Client: The target is a bacterial CoA-binding domain-containing protein: MSKTLVVGASTNPGRYSNTAIRRLVDNNIETTAFGIRGGTVSGVQIKDNLVDFQNIDTVTLYLSPKNQKEYYQQVVDLKPKRVIFNPGTENPEFYKILENAGIAVEVSCTLVLLATGQY

The starting minibinder is: DEDDEDETEAEKLERKLREVEENFAKYQKKTWKLVVKKTKDPKKAFKEFVKLVKEIFKHFMEALEDDLEN

The two are predicted to dock like this:
Amino acid sequence: MSKTLVVGASTNPGRYSNTAIRRLVDNNIETTAFGIRGGTVSGVQIKDNLVDFQNIDTVTLYLSPKNQKEYYQQVVDLKPKRVIFNPGTENPEFYKILENAGIAVEVSCTLVLLATGQY
Amino acid sequence: DEDDEDETEAEKLERKLREVEENFAKYQKKTWKLVVKKTKDPKKAFKEFVKLVKEIFKHFMEALEDDLEN
């Protein structure tokens, strides 16, 4: 069972990071969440420190490229198998960093992957 | 790339819009491939494709609105 970390998590139901957590849980994906404001979505606690996460298979990003910069090394240190760049989060600089660390880059929409059974 | 420091605000916005156009096309192509892999009926596949492309578009609009608000 692969574990997913949603980076940029929000309790605001109008945000796609919120929708992503709800859809991951609905699809029986083991789901964890990182976000600076905390809270809970669909029983998933949003934590505010990336070092608190272990055994992450997939990181799915809901952060702008600008806001990704401070987390480059912390995401690499999680040693996920892949990092998903959702629409609007595309960051070629980060692709290079991840690829140099042996982490797969997937430029895909998490909601589309879930809806099509390809997550 | 090297000339980003000299860009006007209008030029920065135009560049962001072009990037969205390029990236959107990639998600659109990928989405069609994934939908037809799951659904063989062409009419049902197209309806599902349209729903998912709308979600992709809304993700980009959310991201652009966030950039405008700083």
């Amino acid at each position: 069972m692969s574990k997913t970390l949603v980076v940029g998590a929000s309790t605001n139901p109008g945000r796609y990071s919120n929708t992503a957590i709800r859809r991951l849980v609905d699809n029986n994906i083991e789901t964890t969440a990182f976000g600076i404001r905390g809270g809970t979505v669909s029983g998933v606690q949003i934590k505010d420190n990336l070092v608190d996460f272990q055994n992450i298979d997939t990181v799915t990003l809901y952060l702008s490229p600008k806001n990704q910069k401070e987390y480059y090394q912390q995401v690499v240190d999680l040693k996920p198998k892949r990092v998903i760049f959702n629409p609007g989060t595309e960051n070629p600089e980060f692709y290079k960093i991840l690829e140099n660390a042996g982490i797969a880059v997937e430029v895909s929409c998490t909601l589309v992957l879930l809806a099509t059974g390809q997550y | 790339d090297e000339d980003d420091e000299d860009e006007t605000e209008a030029e920065k916005l135009e560049r962001k819009l072009r990037e969205v156009e390029e990236n959107f096309a990639k998600y659109q192509k990928k989405t069609w491939k994934l939908v037809v892999k799951k659904t063989k009926d062409p009419k049902k596949a197209f309806k599902e494709f349209v729903k998912l492309v709308k979600e992709i578009f809304k993700h980009f609009m959310e991201a652009l609105e966030d950039d405008l608000e700083n």

Consultant: All the structures and binding effects we discuss are computed predictions, not laboratory measurements.

Client: In the binder's second helix, K58 and E62 lie against target Y16, and E62 also hydrogen-bonds to its backbone and forms a salt bridge with target R15. If I introduce K58R and E62P, does predicted binding go down?

Consultant: Yes, it drops sharply, and no reliable pose emerges. Proline removes the negative charge and tends to break helices, making it the likelier cause. The starting design remains our reference, the best so far.

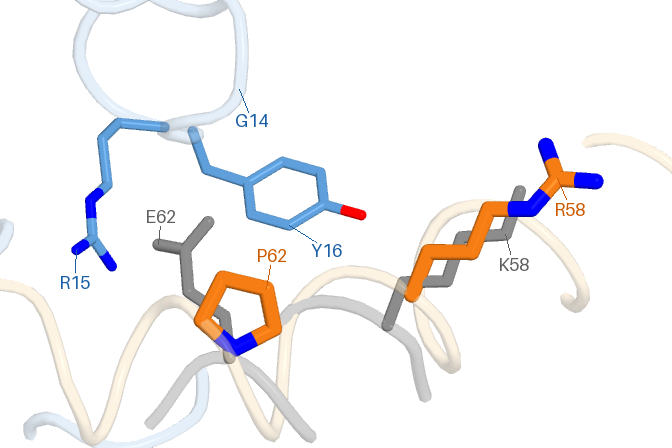
E62P and K58R near target R15 and Y16, with old side chains gray, new ones orange and target residues blue. These views use one predicted model apiece and draw its polar contacts as dashes; the discussion ignores those that don't recur across predictions.

Client: Binder E69, near the end of that helix, has no lasting contact with the target. How's predicted binding affected by E69S?

Consultant: It isn't, really. Serine makes no steady contact either, so the reference stays.

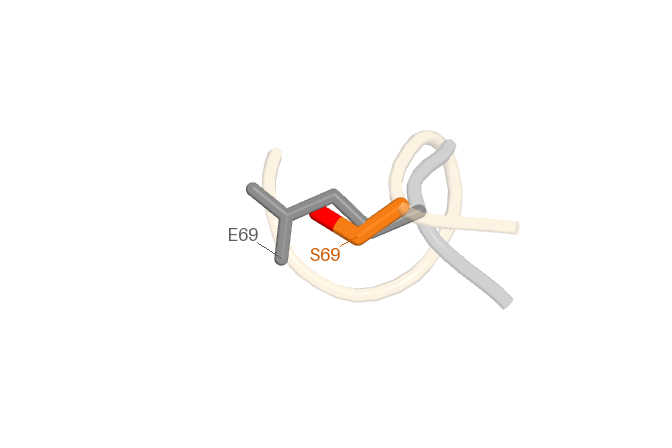
E69S, with no target residue close enough to draw.

Client: Binder E62 and D66 both form salt bridges with target R15. In the computational model, do E62R and D66Y tighten or loosen the complex?

Consultant: They loosen it greatly. The new arginine rests on target Y16 and the tyrosine on R15, but both salt bridges vanish, along with some packing elsewhere. Probably R15 needs a negative partner. We keep the reference.

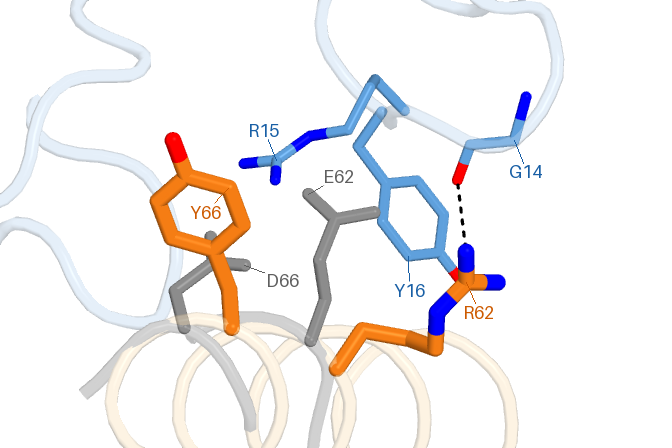
E62R and D66Y near target R15 and Y16.

Client: Binder E48, in the second helix, only grazes target A115. If I introduce E48L, does predicted binding go down?

Consultant: No, it goes up, and this mutant becomes the reference. Leucine makes no steady contact with the target, so the contacts don't explain the gain.

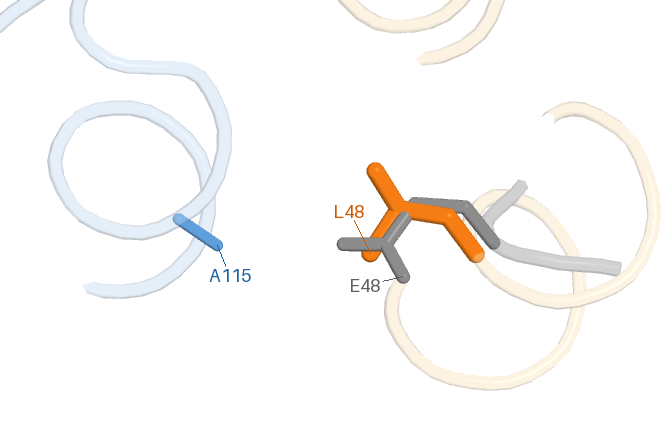
E48L near target A115.

Client: In the binder's first helix, Y27 hydrogen-bonds to target E90 and the backbone of F85 and N86, and packs around P87 and V107 to C109. In the second, A63 touches target G88. How's predicted binding affected by Y27R with A63M?

Consultant: Positively, so both join E48L in the reference. Arginine keeps those backbone bonds, adds one to target S108 and forms a salt bridge with E90. Methionine reaches across target S64, G88 and T89. Binder T31 and I56 lose some packing, but better charge pairing, fuller coverage of the loops, or both could outweigh that.

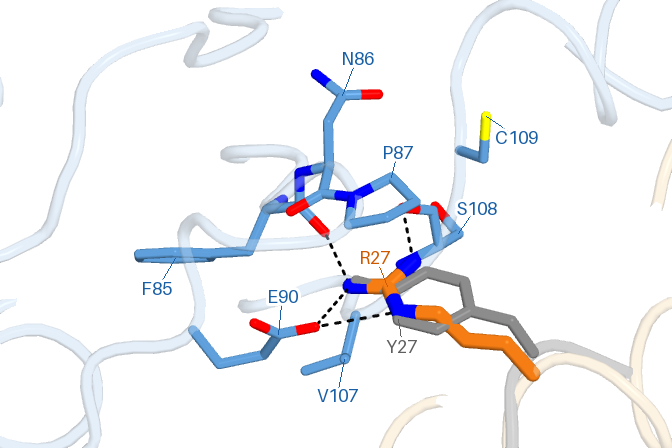
Y27R among target F85, N86, P87, E90 and S108.

Client: Binder T31, in the first helix, brushes target V112, while H59, in the second, sits against target Y16, P87 and L111. In the model, do T31Y and H59W tighten or loosen the complex?

Consultant: They loosen it severely, leaving no dependable pose, and the reference stands. Both side chains grow considerably, so crowding at either site is plausible.

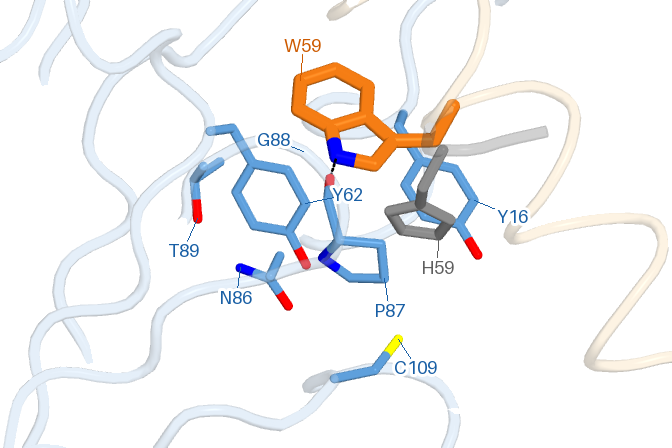
H59W among target Y16, Y62, P87 and C109.

Client: Binder R27 pairs with target E90 and bonds to the nearby backbone, and L34, further along the first helix, touches target T116 and Q118. If I introduce R27E and L34F, does predicted binding go down?

Consultant: Yes, it drops, so neither is kept. Phenylalanine holds leucine's contacts and adds target L113, and binder T31 and I56 regain their packing. Glutamate, however, loses the salt bridge and backbone bonds. An acid probably suits this spot poorly, since E90 and backbone carbonyls call for hydrogen-bond donors.

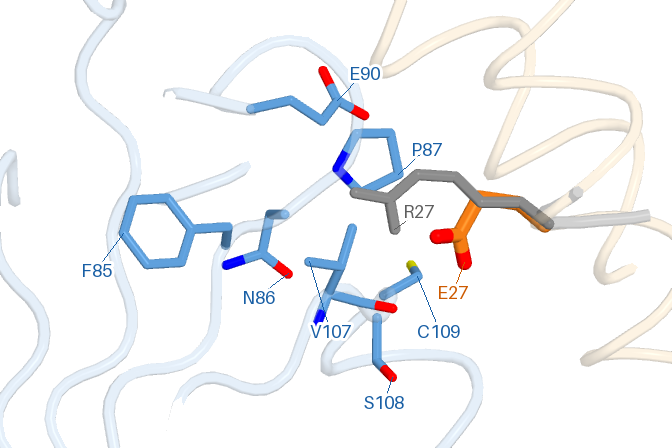
R27E near target F85, N86, E90 and S108.

Client: Binder K30, in the first helix, hydrogen-bonds to the backbone of target V107, and D66 pairs with target R15. How's predicted binding affected by K30D and D66E?

Consultant: It isn't, really, and the reference stays. Aspartate loses the backbone bond, while glutamate preserves the salt bridge. That suggests the bond is dispensable and either acid can serve at 66.

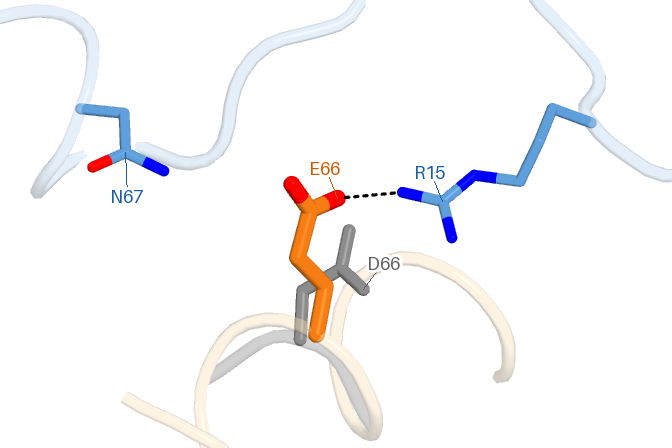
D66E near target R15 and N67.

Client: Binder H59 contacts target Y16, P87 and L111, and N70, at the binder's tip, skims target K66. In the model, do H59V and N70W tighten or loosen the complex?

Consultant: They loosen it, so we leave both out. Valine touches target Y16 and P87 but not L111, and tryptophan finds no steady partner. Binder M63 also shifts from target S64 to L63. Valine may be too short for its site, though its effect isn't isolated.

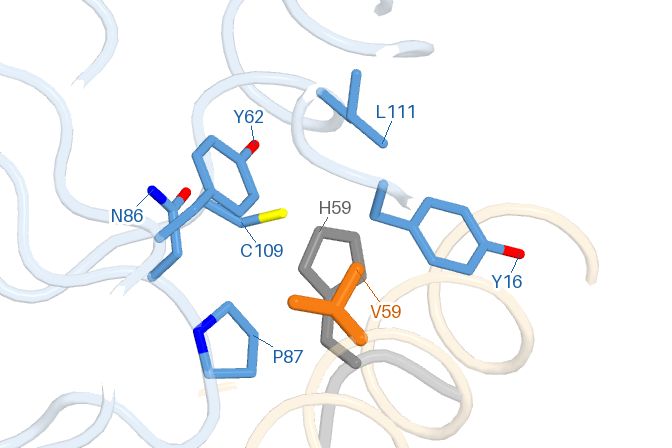
H59V among target Y16, P87 and L111.

Client: Binder K58 leans on target Y16, and E62 engages both Y16 and R15. If I introduce K58R and E62V, does predicted binding go down?

Consultant: Yes, steeply, and the reference holds. Both new residues touch target Y16, but valine offers neither the R15 salt bridge nor the backbone hydrogen bond. Losing that glutamate looks costly even without a proline, although K58R accompanies both mutants.

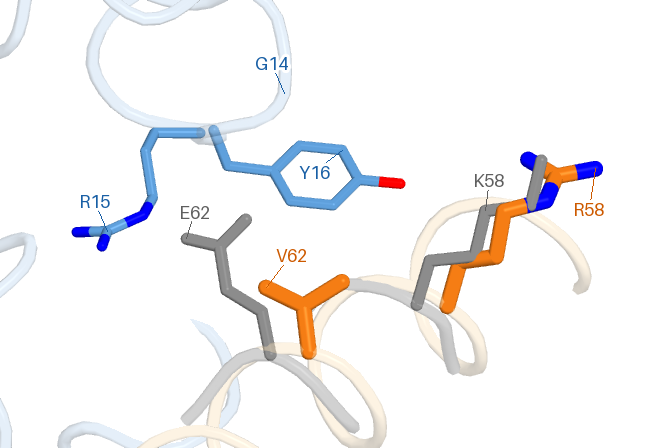
E62V and K58R near target R15 and Y16.

Client: Binder K58 and H59 share target Y16, with H59 also reaching P87 and L111. How's predicted binding affected by K58M and H59Y?

Consultant: Very negatively, so neither goes forward. Methionine stays on target Y16. Tyrosine keeps Y16 and P87 and adds Y62 and N86, but loses L111, while binder M63 leaves target T89. As with tryptophan, a large ring at 59 may fit awkwardly despite touching more residues.

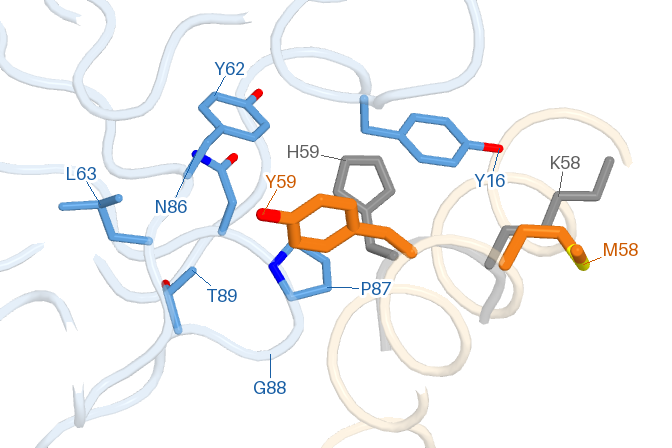
H59Y and K58M near target Y16, Y62, N86 and P87.

Client: Beside binder H59, with its contacts to target Y16, P87 and L111, F60 covers target P87, G88 and E90. In the model, do H59K and F60W tighten or loosen the complex?

Consultant: They loosen it drastically, with no trustworthy pose, and the reference is unchanged. Lysine would bring charge into largely nonpolar surroundings, and tryptophan may crowd the target's loop. Either could be responsible.

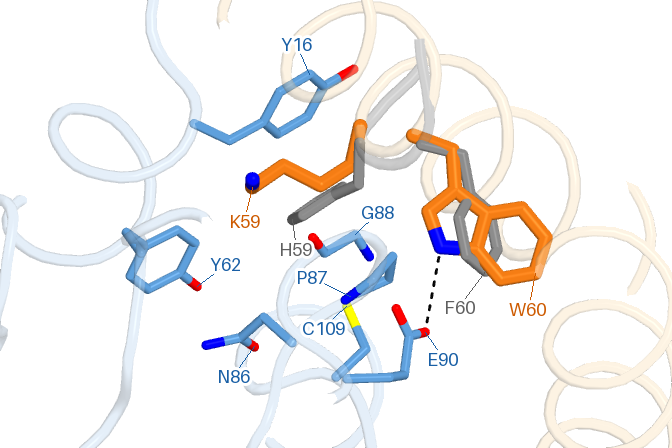
H59K and F60W near target Y16, P87, G88 and E90.

Client: Binder L48 is at most in glancing contact with target A115. If I introduce L48V, does predicted binding go down?

Consultant: Yes, it drops, so leucine stays. Valine has no steady target contact, leaving the interface little to explain it with. Leucine favors helices more than glutamate or valine does, so this position may act through the binder's own fold.

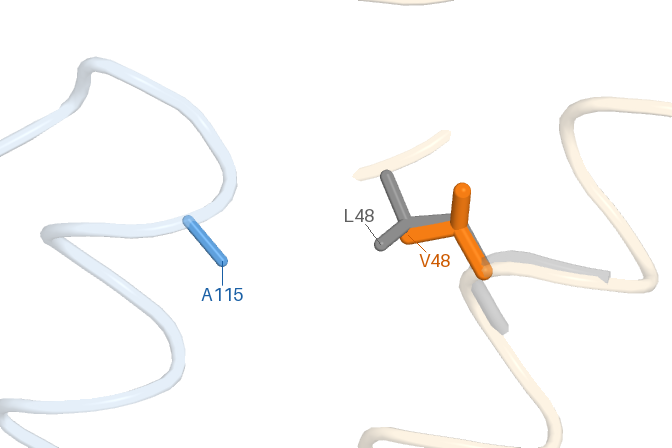
L48V near target A115.

Client: In the binder's second helix, I56 nestles against target P87 and V112, and E62 holds target R15 and Y16. How's predicted binding affected by I56F and E62M?

Consultant: Very negatively. No convincing pose forms, and we keep the reference. Methionine suits a helix but cannot make a salt bridge, so the missing charge is again a suspect. Phenylalanine could also be too bulky at 56.

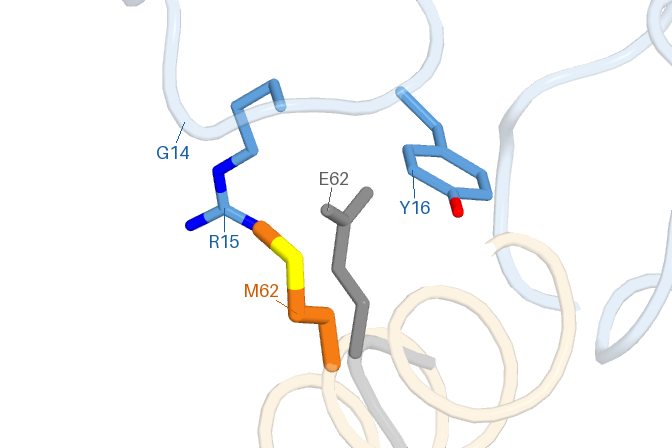
E62M near target R15 and Y16.

Client: Take binder K58, on target Y16, and H59, on Y16, P87 and L111. In the model, do K58G and H59M tighten or loosen the complex?

Consultant: They tighten it, and this mutant is the new reference. Glycine hardly reaches target Y16, but methionine keeps all of histidine's partners and adds C109. Binder T31 and M63 gain packing on target V112 and L63 respectively, though binder K51 now sits near the like-charged target R23. A long, flexible, nonpolar side chain plausibly fits at 59 better than a ring, a short branch or a charge, but K58G may contribute too.

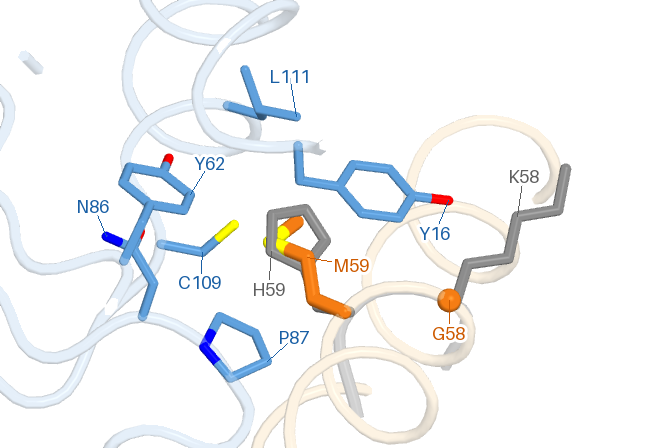
H59M and K58G near target Y16, P87, C109 and L111.

Client: Binder I56 packs against target P87 and V112, and D66 pairs with target R15. If I introduce I56M and D66Q, does predicted binding go down?

Consultant: Yes, it drops, and the reference stays. Methionine adds target C109, and glutamine hydrogen-bonds to target S64 and N67. However, R15 loses its salt bridges to both 66 and binder E62, and binder F60 comes off target P87 and G88. The new contacts apparently don't repay those losses.

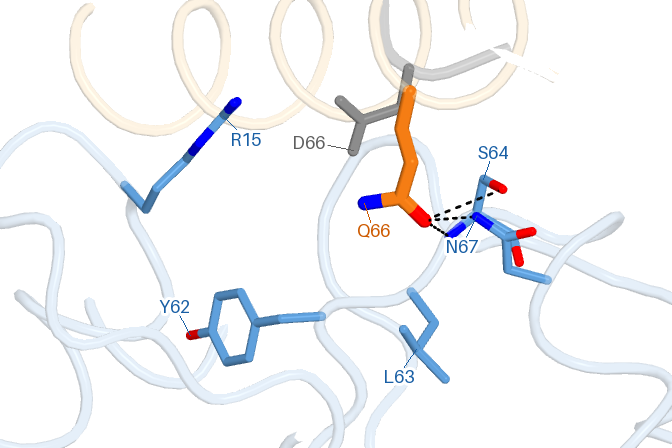
D66Q near target R15, S64 and N67.

Client: Binder K38, in the first helix, touches target T116. E55, in the second, lies against target Y16 and L111 and forms a salt bridge with R23. How's predicted binding affected by K38L and E55F?

Consultant: Very negatively, with no credible pose, so both are set aside. Phenylalanine removes R23's acidic partner and adds bulk, which could explain it, though K38L may share the blame.

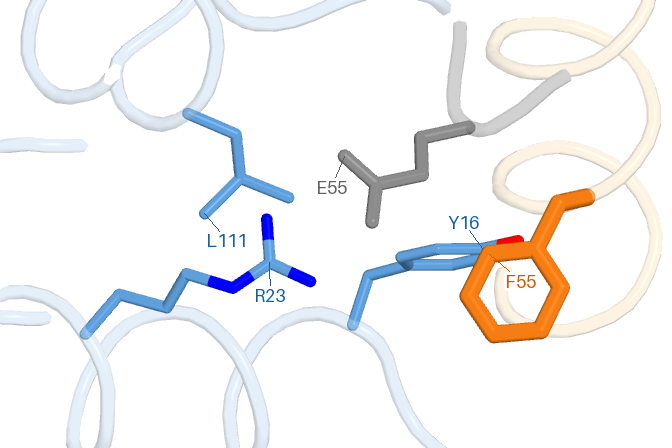
E55F near target Y16, R23 and L111, with the mutant laid onto the earlier design's pose.

Client: Binder D67, late in the second helix, hydrogen-bonds to target S64. In the model, does D67E tighten or loosen the complex?

Consultant: Neither; the modelled binding is about the same, so aspartate stays. Glutamate rests on target S64 and bonds to the backbone of K66 instead, while binder N70 loses its packing on K66. This edge seems to tolerate either arrangement.

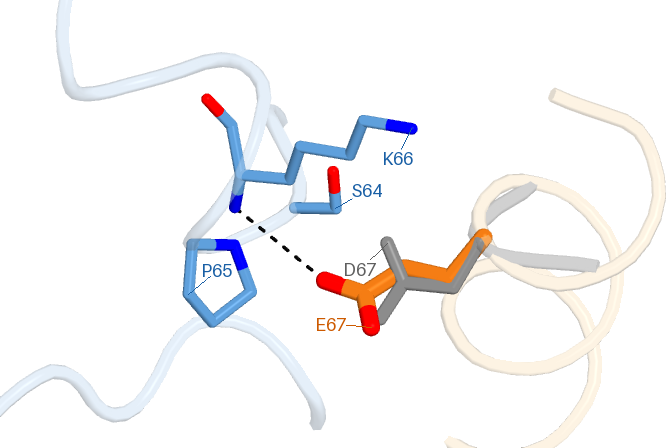
D67E near target S64, P65 and K66.

Client: Binder E19, in the first helix, has no regular partner on the target. If I introduce E19Q, does predicted binding go down?

Consultant: No, it holds steady, and the reference is retained. Glutamine also stays clear of the target, so the charge here seems to matter little.

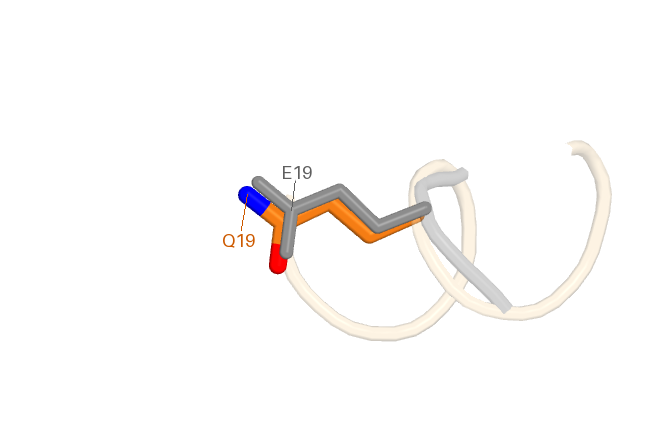
E19Q, with no target residue near enough to show.

Client: Which design comes out best overall?

Consultant: The reference carrying Y27R, E48L, K58G, H59M and A63M. It is predicted to bind far better than the start, with a confidently modelled interface: DEDDEDETEAEKLERKLREVEENFAKRQKKTWKLVVKKTKDPKKAFKLFVKLVKEIFGMFMEMLEDDLEN

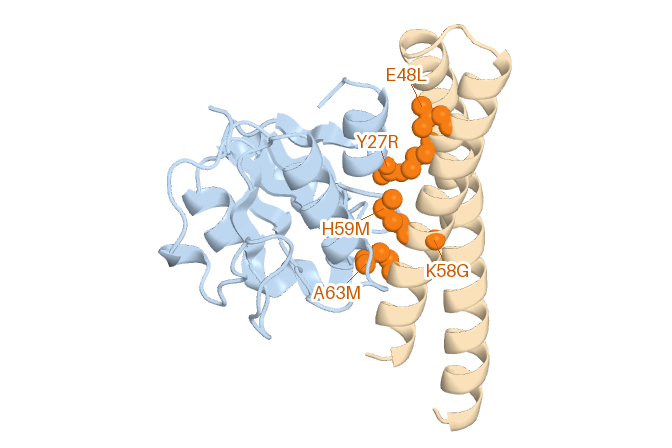
The final complex, with the target pale blue, the binder pale orange and side chains that differ from the start as orange spheres.

Client: What does this target want from a binder?

Consultant: The predictions favor a nonpolar center flanked by matched charges. Binder L52, I56, M59 and F60 cover target Y16, P87, G88, C109, L111, V112 and A115, and M63 extends over the neighboring loops. Flexible methionines appear to suit 59 and 63. Around them, the favored design has arginine at 27 for target E90 and the nearby backbone, glutamate at 55 for target R23, and acids at 62 and 66 for target R15. Leucine is preferred at 48 despite scarcely meeting the target, while 19 and 69 tolerate the polar swaps tried.

The predictions argue against removing those acids, especially E62, and against an acid at 27, proline within the helix, larger rings at 56, 59 or 60, and valine or lysine at 59. Those lessons come from paired changes, so each position's share remains an inference.